# Reviewing a minibinder against a DUF1987 domain-containing protein

The target is a DUF1987 domain-containing protein from a Bacteroidales bacterium, and the sequence used may be one domain of it. The site is a mostly helical surface combining hydrophobic side chains, serines, a lysine and several acidic residues. The binder, 91 residues long, meets it with two helices.

Target sequence: MKDLRIEGTKYTPEIIFDCTNKHFSISGNSRPENADAFFKEVFNWFEINGEEVMKLDAVGLIIDLEYFNSSSSKQILNILYKLEYLNPNNTVIKWYYDDEDEEILDAGKEFEEVTSLSFEFHKKR

Starting binder: QLTEEQQEILNELFEIYIEFARAVRQFKKRVERLERRGEHNEELRELLRELEEIVDIMQEMLKALKEDFLEENEREDRDSRRRRRRRRRRR

Predicted complex (target, then binder):
């Protein structure tokens, strides 16, 4: 079993998917030049580790983004659909938002409405 | 599981949905600013309600389409497995 660890940049998020420690997070900023190329490593990880994700008794995916663009929104949706398929009953999306940033909170609510996953909304302040 | 083509279709529709929802929220803020200044307009209020209803319809259409894709895929998987089992049972 292998974790996924992508270092964040000014334009791309930090991503940590660690089944052993049950730590799943996407944080920072997401405006990659090519979102398909950047997130391909994430979906390759799901292909390799999908059975391990299915077996987890808890998946808490932390989404803590200051900004994300439309192409990243599509990739986030695809990640949520993958988790919904792999482990719908034990997955909780922990959506973080700054109190002053209504757009991030509203985006989280929009993702919640179109998925079957449980969401928790965490105010950072 | 959704196919790549199905995911692309849902992604395109989702992008339309979130941009429309954002535009409706911006319009709502504008209507609220006018009302705080005492400028009430029933036509703008009714338009806002209609736009919010459209947002709700788009949500339901996305959910229904996703469910339809998943149901279609399950049917195809069952049919494919039945064909393979019939061929393997020949002895």
């Amino acid at each position: 079993m292998k974790d996924l660890r992508i270092e964040g940049t000014k334009y791309t998020p930090e991503i940590i998917f660690d089944c052993t420690n049950k730590h799943f997070s996407i944080s920072g900023n997401s405006r990659p030049e090519n979102a398909d190329a950047f997130f391909k490593e994430v979906f390759n990880w799901f292909e390799i580790n999908g059975e391990e994700v299915m077996k987890l008794d808890a998946v808490g995916l932390i989404i803590d983004l200051e900004y994300f663009n439309s192409s990243s929104s599509k990739q986030i949706l695809n990640i949520l659909y993958k988790l919904e398929y792999l482990n719908p009953n034990n997955t909780v999306i922990k959506w973080y938002y700054d109190d002053e940033d209504e757009e991030i909170l509203d985006a989280g609510k929009e993702f919640e409405e179109v998925t079957s996953l449980s969401f928790e909304f965490h105010k950072k302040r | 599981q959704l196919t790549e083509e199905q995911q692309e279709i849902l992604n395109e529709l989702f992008e339309i949905y979130i941009e429309f929802a954002r535009a409706v929220r911006q319009f709502k803020k504008r209507v609220e600013r006018l009302e705080r200044r005492g400028e009430h307009n029933e036509e703008l209020r009714e338009l806002l309600r209609e736009l919010e209803e459209i947002v709700d319809i788009m949500q339901e259409m996305l959910k229904a389409l996703k469910e339809d894709f998943l149901e279609e895929n399950e049917r195809e998987d069952r049919d494919s497995r039945r064909r393979r089992r019939r061929r393997r049972r020949r002895r």

Every structure and outcome here is computed, and no binding was measured. Each step makes one binder mutation in the best design so far and is judged against that design.

## 1. R25F

The binder is changed by R25F, in helix 1, and a large loss of binding is predicted. The arginine forms salt bridges with the target's E103, D106 and E110. With phenylalanine, no reliable pose emerges, so its contacts cannot be read. An uncharged ring probably cannot replace a positive charge facing this acidic cluster.

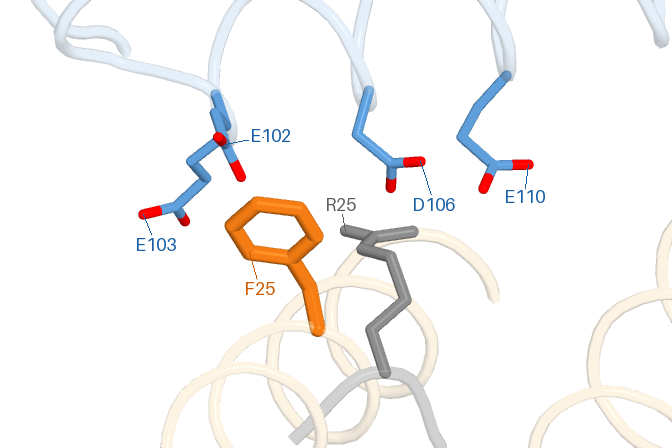
Close-up of R25F, with the old side chain in gray, the new one in orange and the target's E102, E103, D106 and E110 in blue. Here and below, any dashes link polar atoms that lie close in one sampled model; the text follows the consensus of the predictions, so the two can differ.

## 2. Q7L

Predicted binding after Q7L, early in helix 1, is stronger. Glutamine only grazes the target's N78, whereas leucine rests against both N78 and Y81. Covering the tyrosine ring with a nonpolar side chain is the likely benefit. L7 is carried forward.

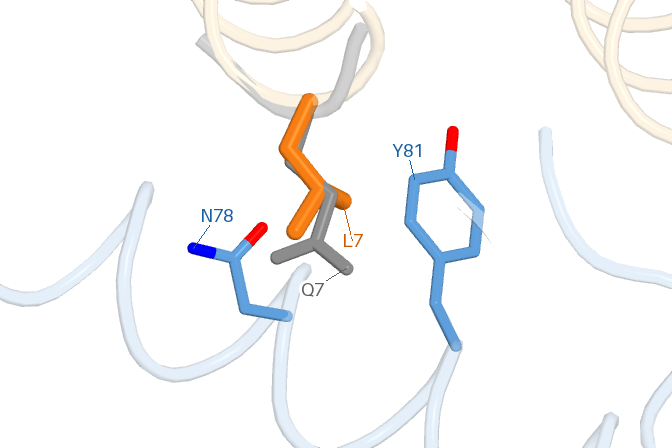
Close-up of Q7L with the target's N78 and Y81.

## 3. K63H

If K63H is introduced in helix 2, the predicted verdict is weaker binding. Lysine lies against the target's E113 and V114. Histidine keeps V114, adds T115 and hydrogen-bonds to S116, but leaves E113. A long, positive side chain beside that glutamate may be worth more than the new contacts.

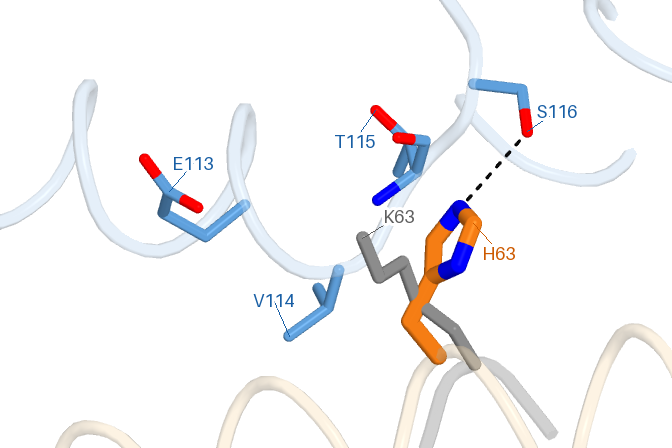
Close-up of K63H with the target's E113, V114, T115 and S116.

## 4. Q59L

The Q59L substitution, in helix 2, reduces predicted affinity. Leucine retains glutamine's contact with the target's E113 and adds V114. However, the binder's K63 loses V114, and its Y17 trades packing on the target's E110 for a hydrogen bond to E113. The leucine may displace useful neighbors, and it offers E113 no polar partner.

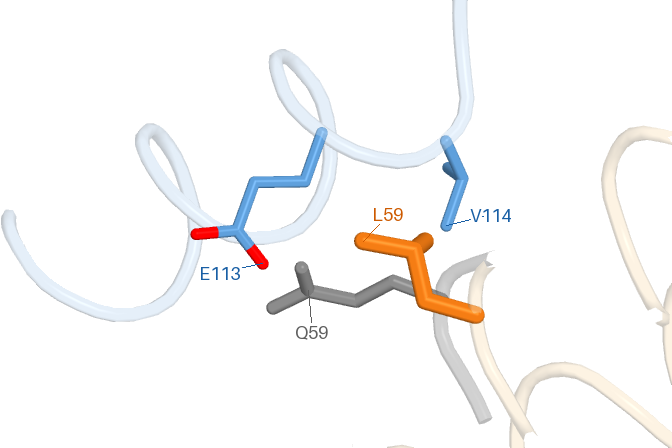
Close-up of Q59L with the target's E113 and V114.

## 5. Y17N

The binder is changed by Y17N, in helix 1, and modelled binding falls sharply. Tyrosine covers the target's E110 and V114, while asparagine makes no lasting contact. The binder's K63 also slips off V114. The short side chain seems unable to span the gap that the ring fills.

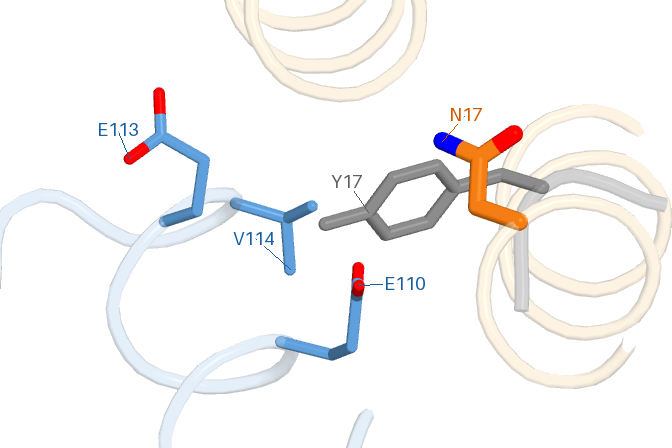
Close-up of Y17N with the target's E110, E113 and V114.

## 6. A21K

Predicted binding after A21K, in helix 1, is much weaker. Like alanine, lysine only brushes the target's E110, forming no salt bridge despite the opposite charges. The binder's K29 also loses its salt bridge to the target's E102. The contacts explain little, though there may be too little room for a long side chain.

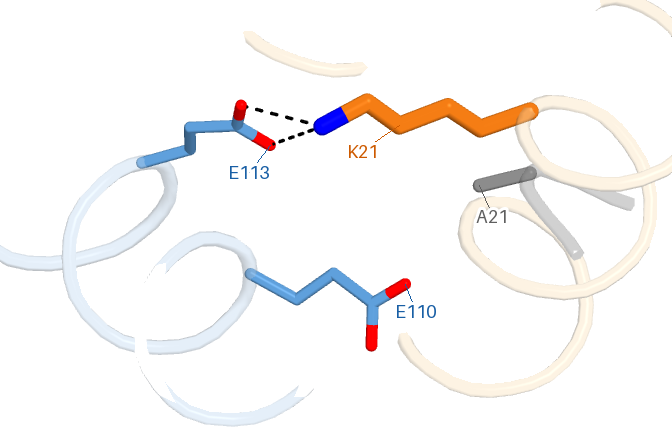
Close-up of A21K with the target's E110 and E113.

## 7. N11S

If N11S is introduced in helix 1, the predicted verdict is improvement. Serine keeps asparagine's contact with the target's K74 but gives up its hydrogen bond to N78. The binder's E15 moves from a salt bridge with K74 to contact with the target's S70 and a hydrogen bond to the S71 backbone. The binder's F14 also gains the target's E110. A smaller residue may let the helix settle more closely. S11 is carried forward with L7.

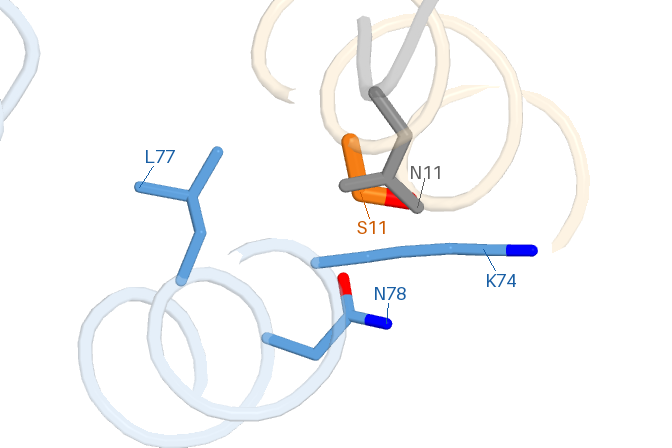
Close-up of N11S with the target's K74, L77 and N78.

## 8. L62R

The L62R substitution, in helix 2, greatly reduces predicted affinity. Both side chains touch the target's V114, but arginine brings a bulky, charged group to a nonpolar partner. Farther off, the binder's L2 and L10 lose the target's Y81, and its S11 loses K74. This suggests that the binder shifts to accommodate the arginine.

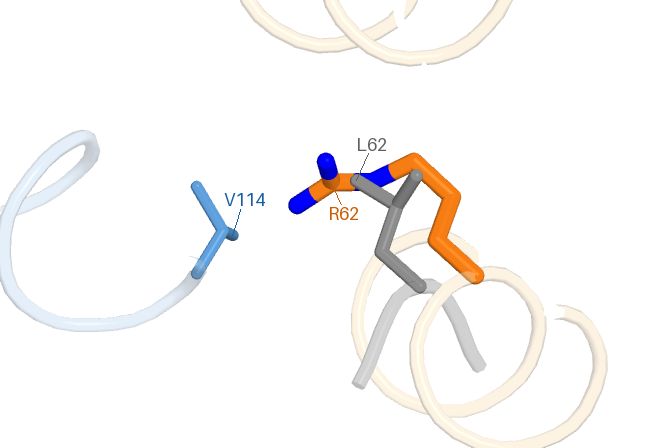
Close-up of L62R with the target's V114.

## 9. E12N

The binder is changed by E12N, in helix 1, with no net effect on predicted binding. A salt bridge to the target's K74 becomes a hydrogen bond, and the binder's E15 gains contact with that lysine while losing the target's S71 backbone. A neutral polar partner appears sufficient here. The design keeps E12.

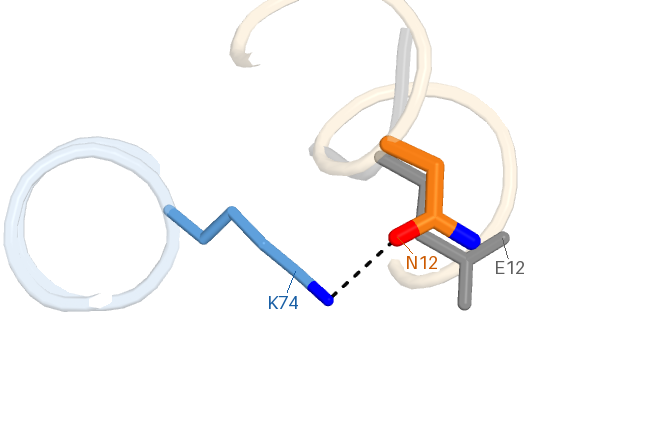
Close-up of E12N with the target's K74.

## 10. A21Q

Predicted binding after A21Q is far weaker. Glutamine presses on the target's E110, which alanine hardly reaches, and the binder's Y17 and Q59 gain hydrogen bonds to it. Yet the binder's I18 loses the target's S73 and F111, and its R25 loses the salt bridge to E103. Together with the lysine result, this suggests that extra bulk at position 21 disturbs the fit of helix 1.

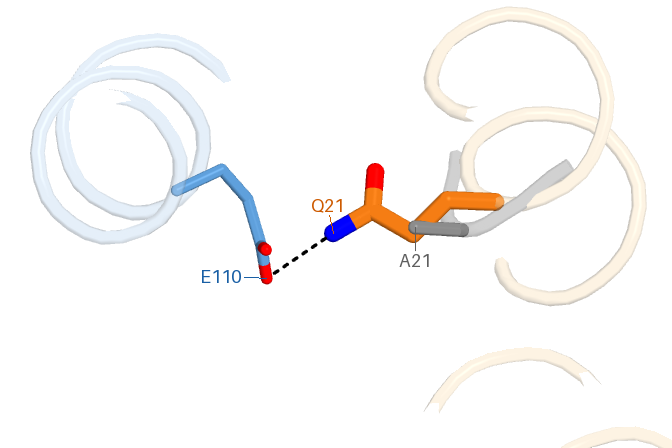
Close-up of A21Q with the target's E110.

## 11. S11D

If S11D is introduced, the predicted verdict is severe impairment. Aspartate still touches the target's K74 and restores the hydrogen bond to N78. Meanwhile, the binder's F14 loses the target's E110, its E15 loses the S71 backbone, and its I18 loses S73. Asparagine and aspartate both bond to N78 and both trail serine, so small size seems to matter more than that bond. Partly burying a charge may add to the cost.

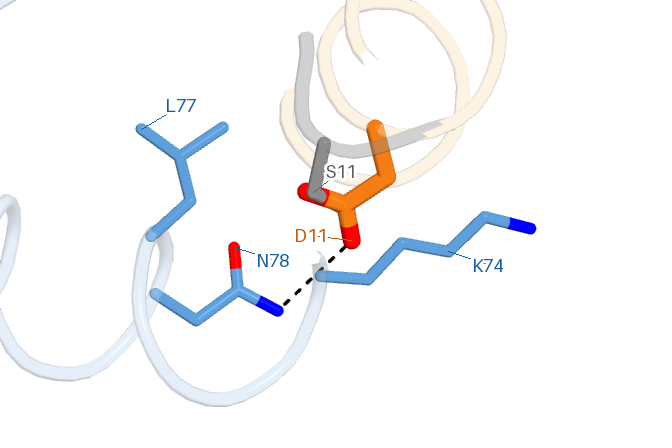
Close-up of S11D with the target's K74, L77 and N78.

## 12. E15D

The E15D substitution, in helix 1, lowers predicted affinity. Glutamate lies against the target's S70 and hydrogen-bonds to it and to the S71 backbone. Aspartate retains only the S70 bond and leans on K74 instead. The binder's I18 also loses the target's S73 and F111. The shorter side chain may hold its charge near the surface while covering S70 less well.

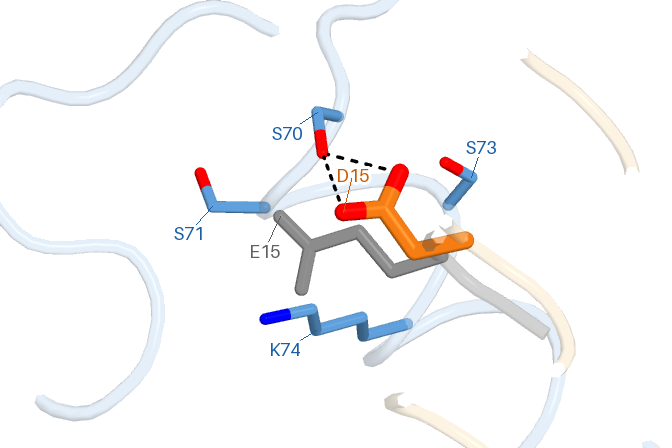
Close-up of E15D with the target's S70, S71, S73 and K74.

## 13. Y17D

The binder is changed by Y17D, and weaker binding is predicted. Tyrosine rests on the target's E110, whereas aspartate finds no stable partner. The binder's I18 loses the target's F111, its R25 loses the bridge to E103, and its E60 comes near the like-charged E113. As with asparagine, losing the ring's reach is the probable cause.

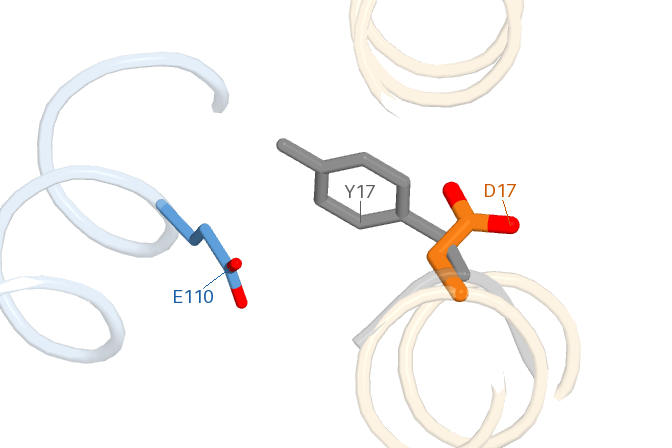
Close-up of Y17D with the target's E110.

## 14. R89Y

Predicted binding after R89Y is about the same. The position is near the far end of helix 2, where neither arginine nor tyrosine holds any contact with the target. That separation probably explains the indifference, and R89 stays.

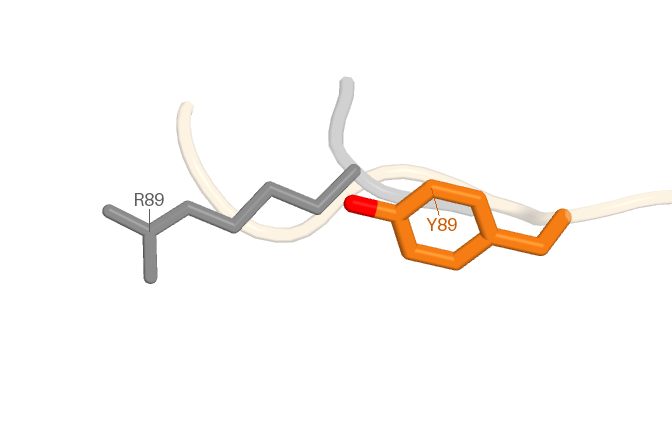
Close-up of R89Y, with the old binder laid onto the new pose and no target residue near enough to be drawn.

## 15. K66Y

If K66Y is introduced in helix 2, the predicted verdict is a large impairment. Lysine lies on the target's Y81 and forms a salt bridge with E84. Tyrosine keeps Y81, adds V114 and T115, and hydrogen-bonds to E84 and S116. But the salt bridge is gone, and the binder's L62 and I18 lose the target's V114 and F111, respectively. The added contacts apparently cannot repay the lost charge pair and disturbed packing.

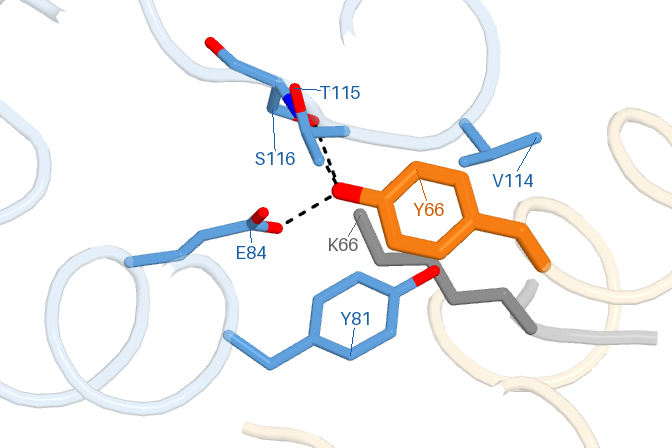
Close-up of K66Y with the target's Y81, E84, V114, T115 and S116.

## 16. F14L

The F14L substitution, in helix 1, sharply reduces predicted affinity. Phenylalanine spans the target's L77, E110, F111 and V114, while leucine reaches only L77. The binder's L10 also loses the target's Y81, and its E15 loses the hydrogen bonds to S70 and S71. Being hydrophobic seems insufficient here, as the patch appears to need the breadth of a ring.

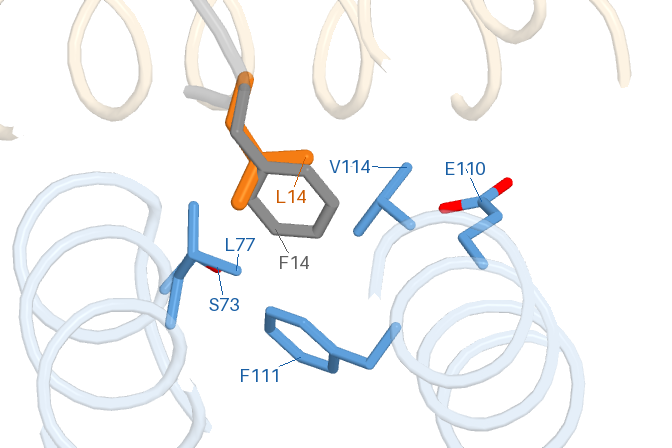
Close-up of F14L with the target's S73, L77, E110, F111 and V114.

## 17. E15V

The binder is changed by E15V, and predicted binding is essentially unchanged. Valine gives up glutamate's hydrogen bonds but sits against the target's S70 and K74. The binder's I18 loses the target's S73 and F111, just as it does with aspartate, so that loss alone cannot explain step 12. Packing on S70, shared by glutamate and valine, may matter more than the hydrogen bonds. The design keeps E15.

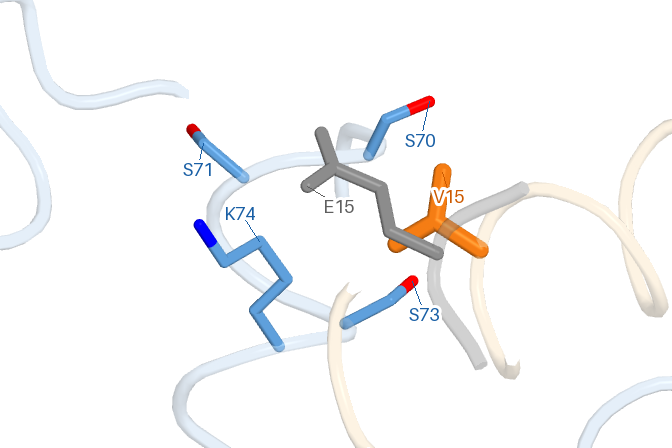
Close-up of E15V with the target's S70, S71, S73 and K74.

## 18. L7Y

Predicted binding after L7Y is about the same. Tyrosine rests on the target's Y81 as leucine does, although the binder's L2 loses its own contact with that ring. Either side chain seems to supply the cover that glutamine does not. L7 stays.

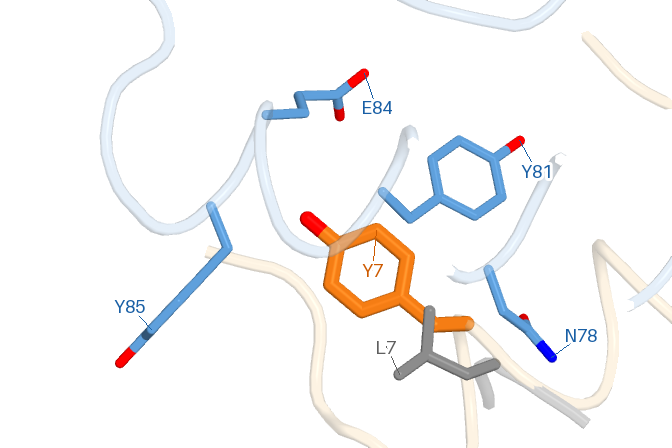
Close-up of L7Y with the target's N78, Y81, E84 and Y85.

## The resulting design

The best design overall carries Q7L and N11S. It is predicted to bind far better than the starting binder, and its interface is modelled with confidence.

Final binder: QLTEEQLEILSELFEIYIEFARAVRQFKKRVERLERRGEHNEELRELLRELEEIVDIMQEMLKALKEDFLEENEREDRDSRRRRRRRRRRR

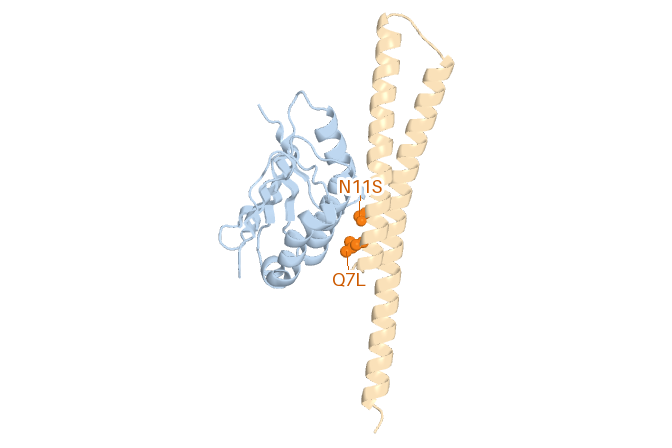
The whole final complex, with the target in pale blue, the binder in pale orange and the side chains that differ from the start as orange spheres.

## What this target wants from a binder

The predictions favor a hydrophobic center, with the binder's F14 across the target's L77, F111 and V114, and its L62 on V114. They also favor leucine or tyrosine at binder position 7 to cover the target's Y81, and tyrosine at 17 to reach the target's E110.

Around that center, they favor long, positive side chains facing the target's acids. The binder's R25 meets E103, D106 and E110, its K63 meets E113, and its K66 meets E84. Binder position 59, also beside E113, does better as glutamine than as leucine.

Small residues are preferred at two binder positions, serine at 11 and alanine at 21. There is more freedom at 12, which accepts glutamate or asparagine, at 15, which accepts glutamate or valine, and at 89, away from the interface.

The predictions argue against bulk at binder position 21, arginine at 62, aspartate at 11 or 15, smaller side chains at 14 or 17, and rings in place of the positive residues at 25, 63 and 66. Several of these mutations add contacts of their own while their neighbors lose others, so a mutation is best judged by its effect on the whole interface.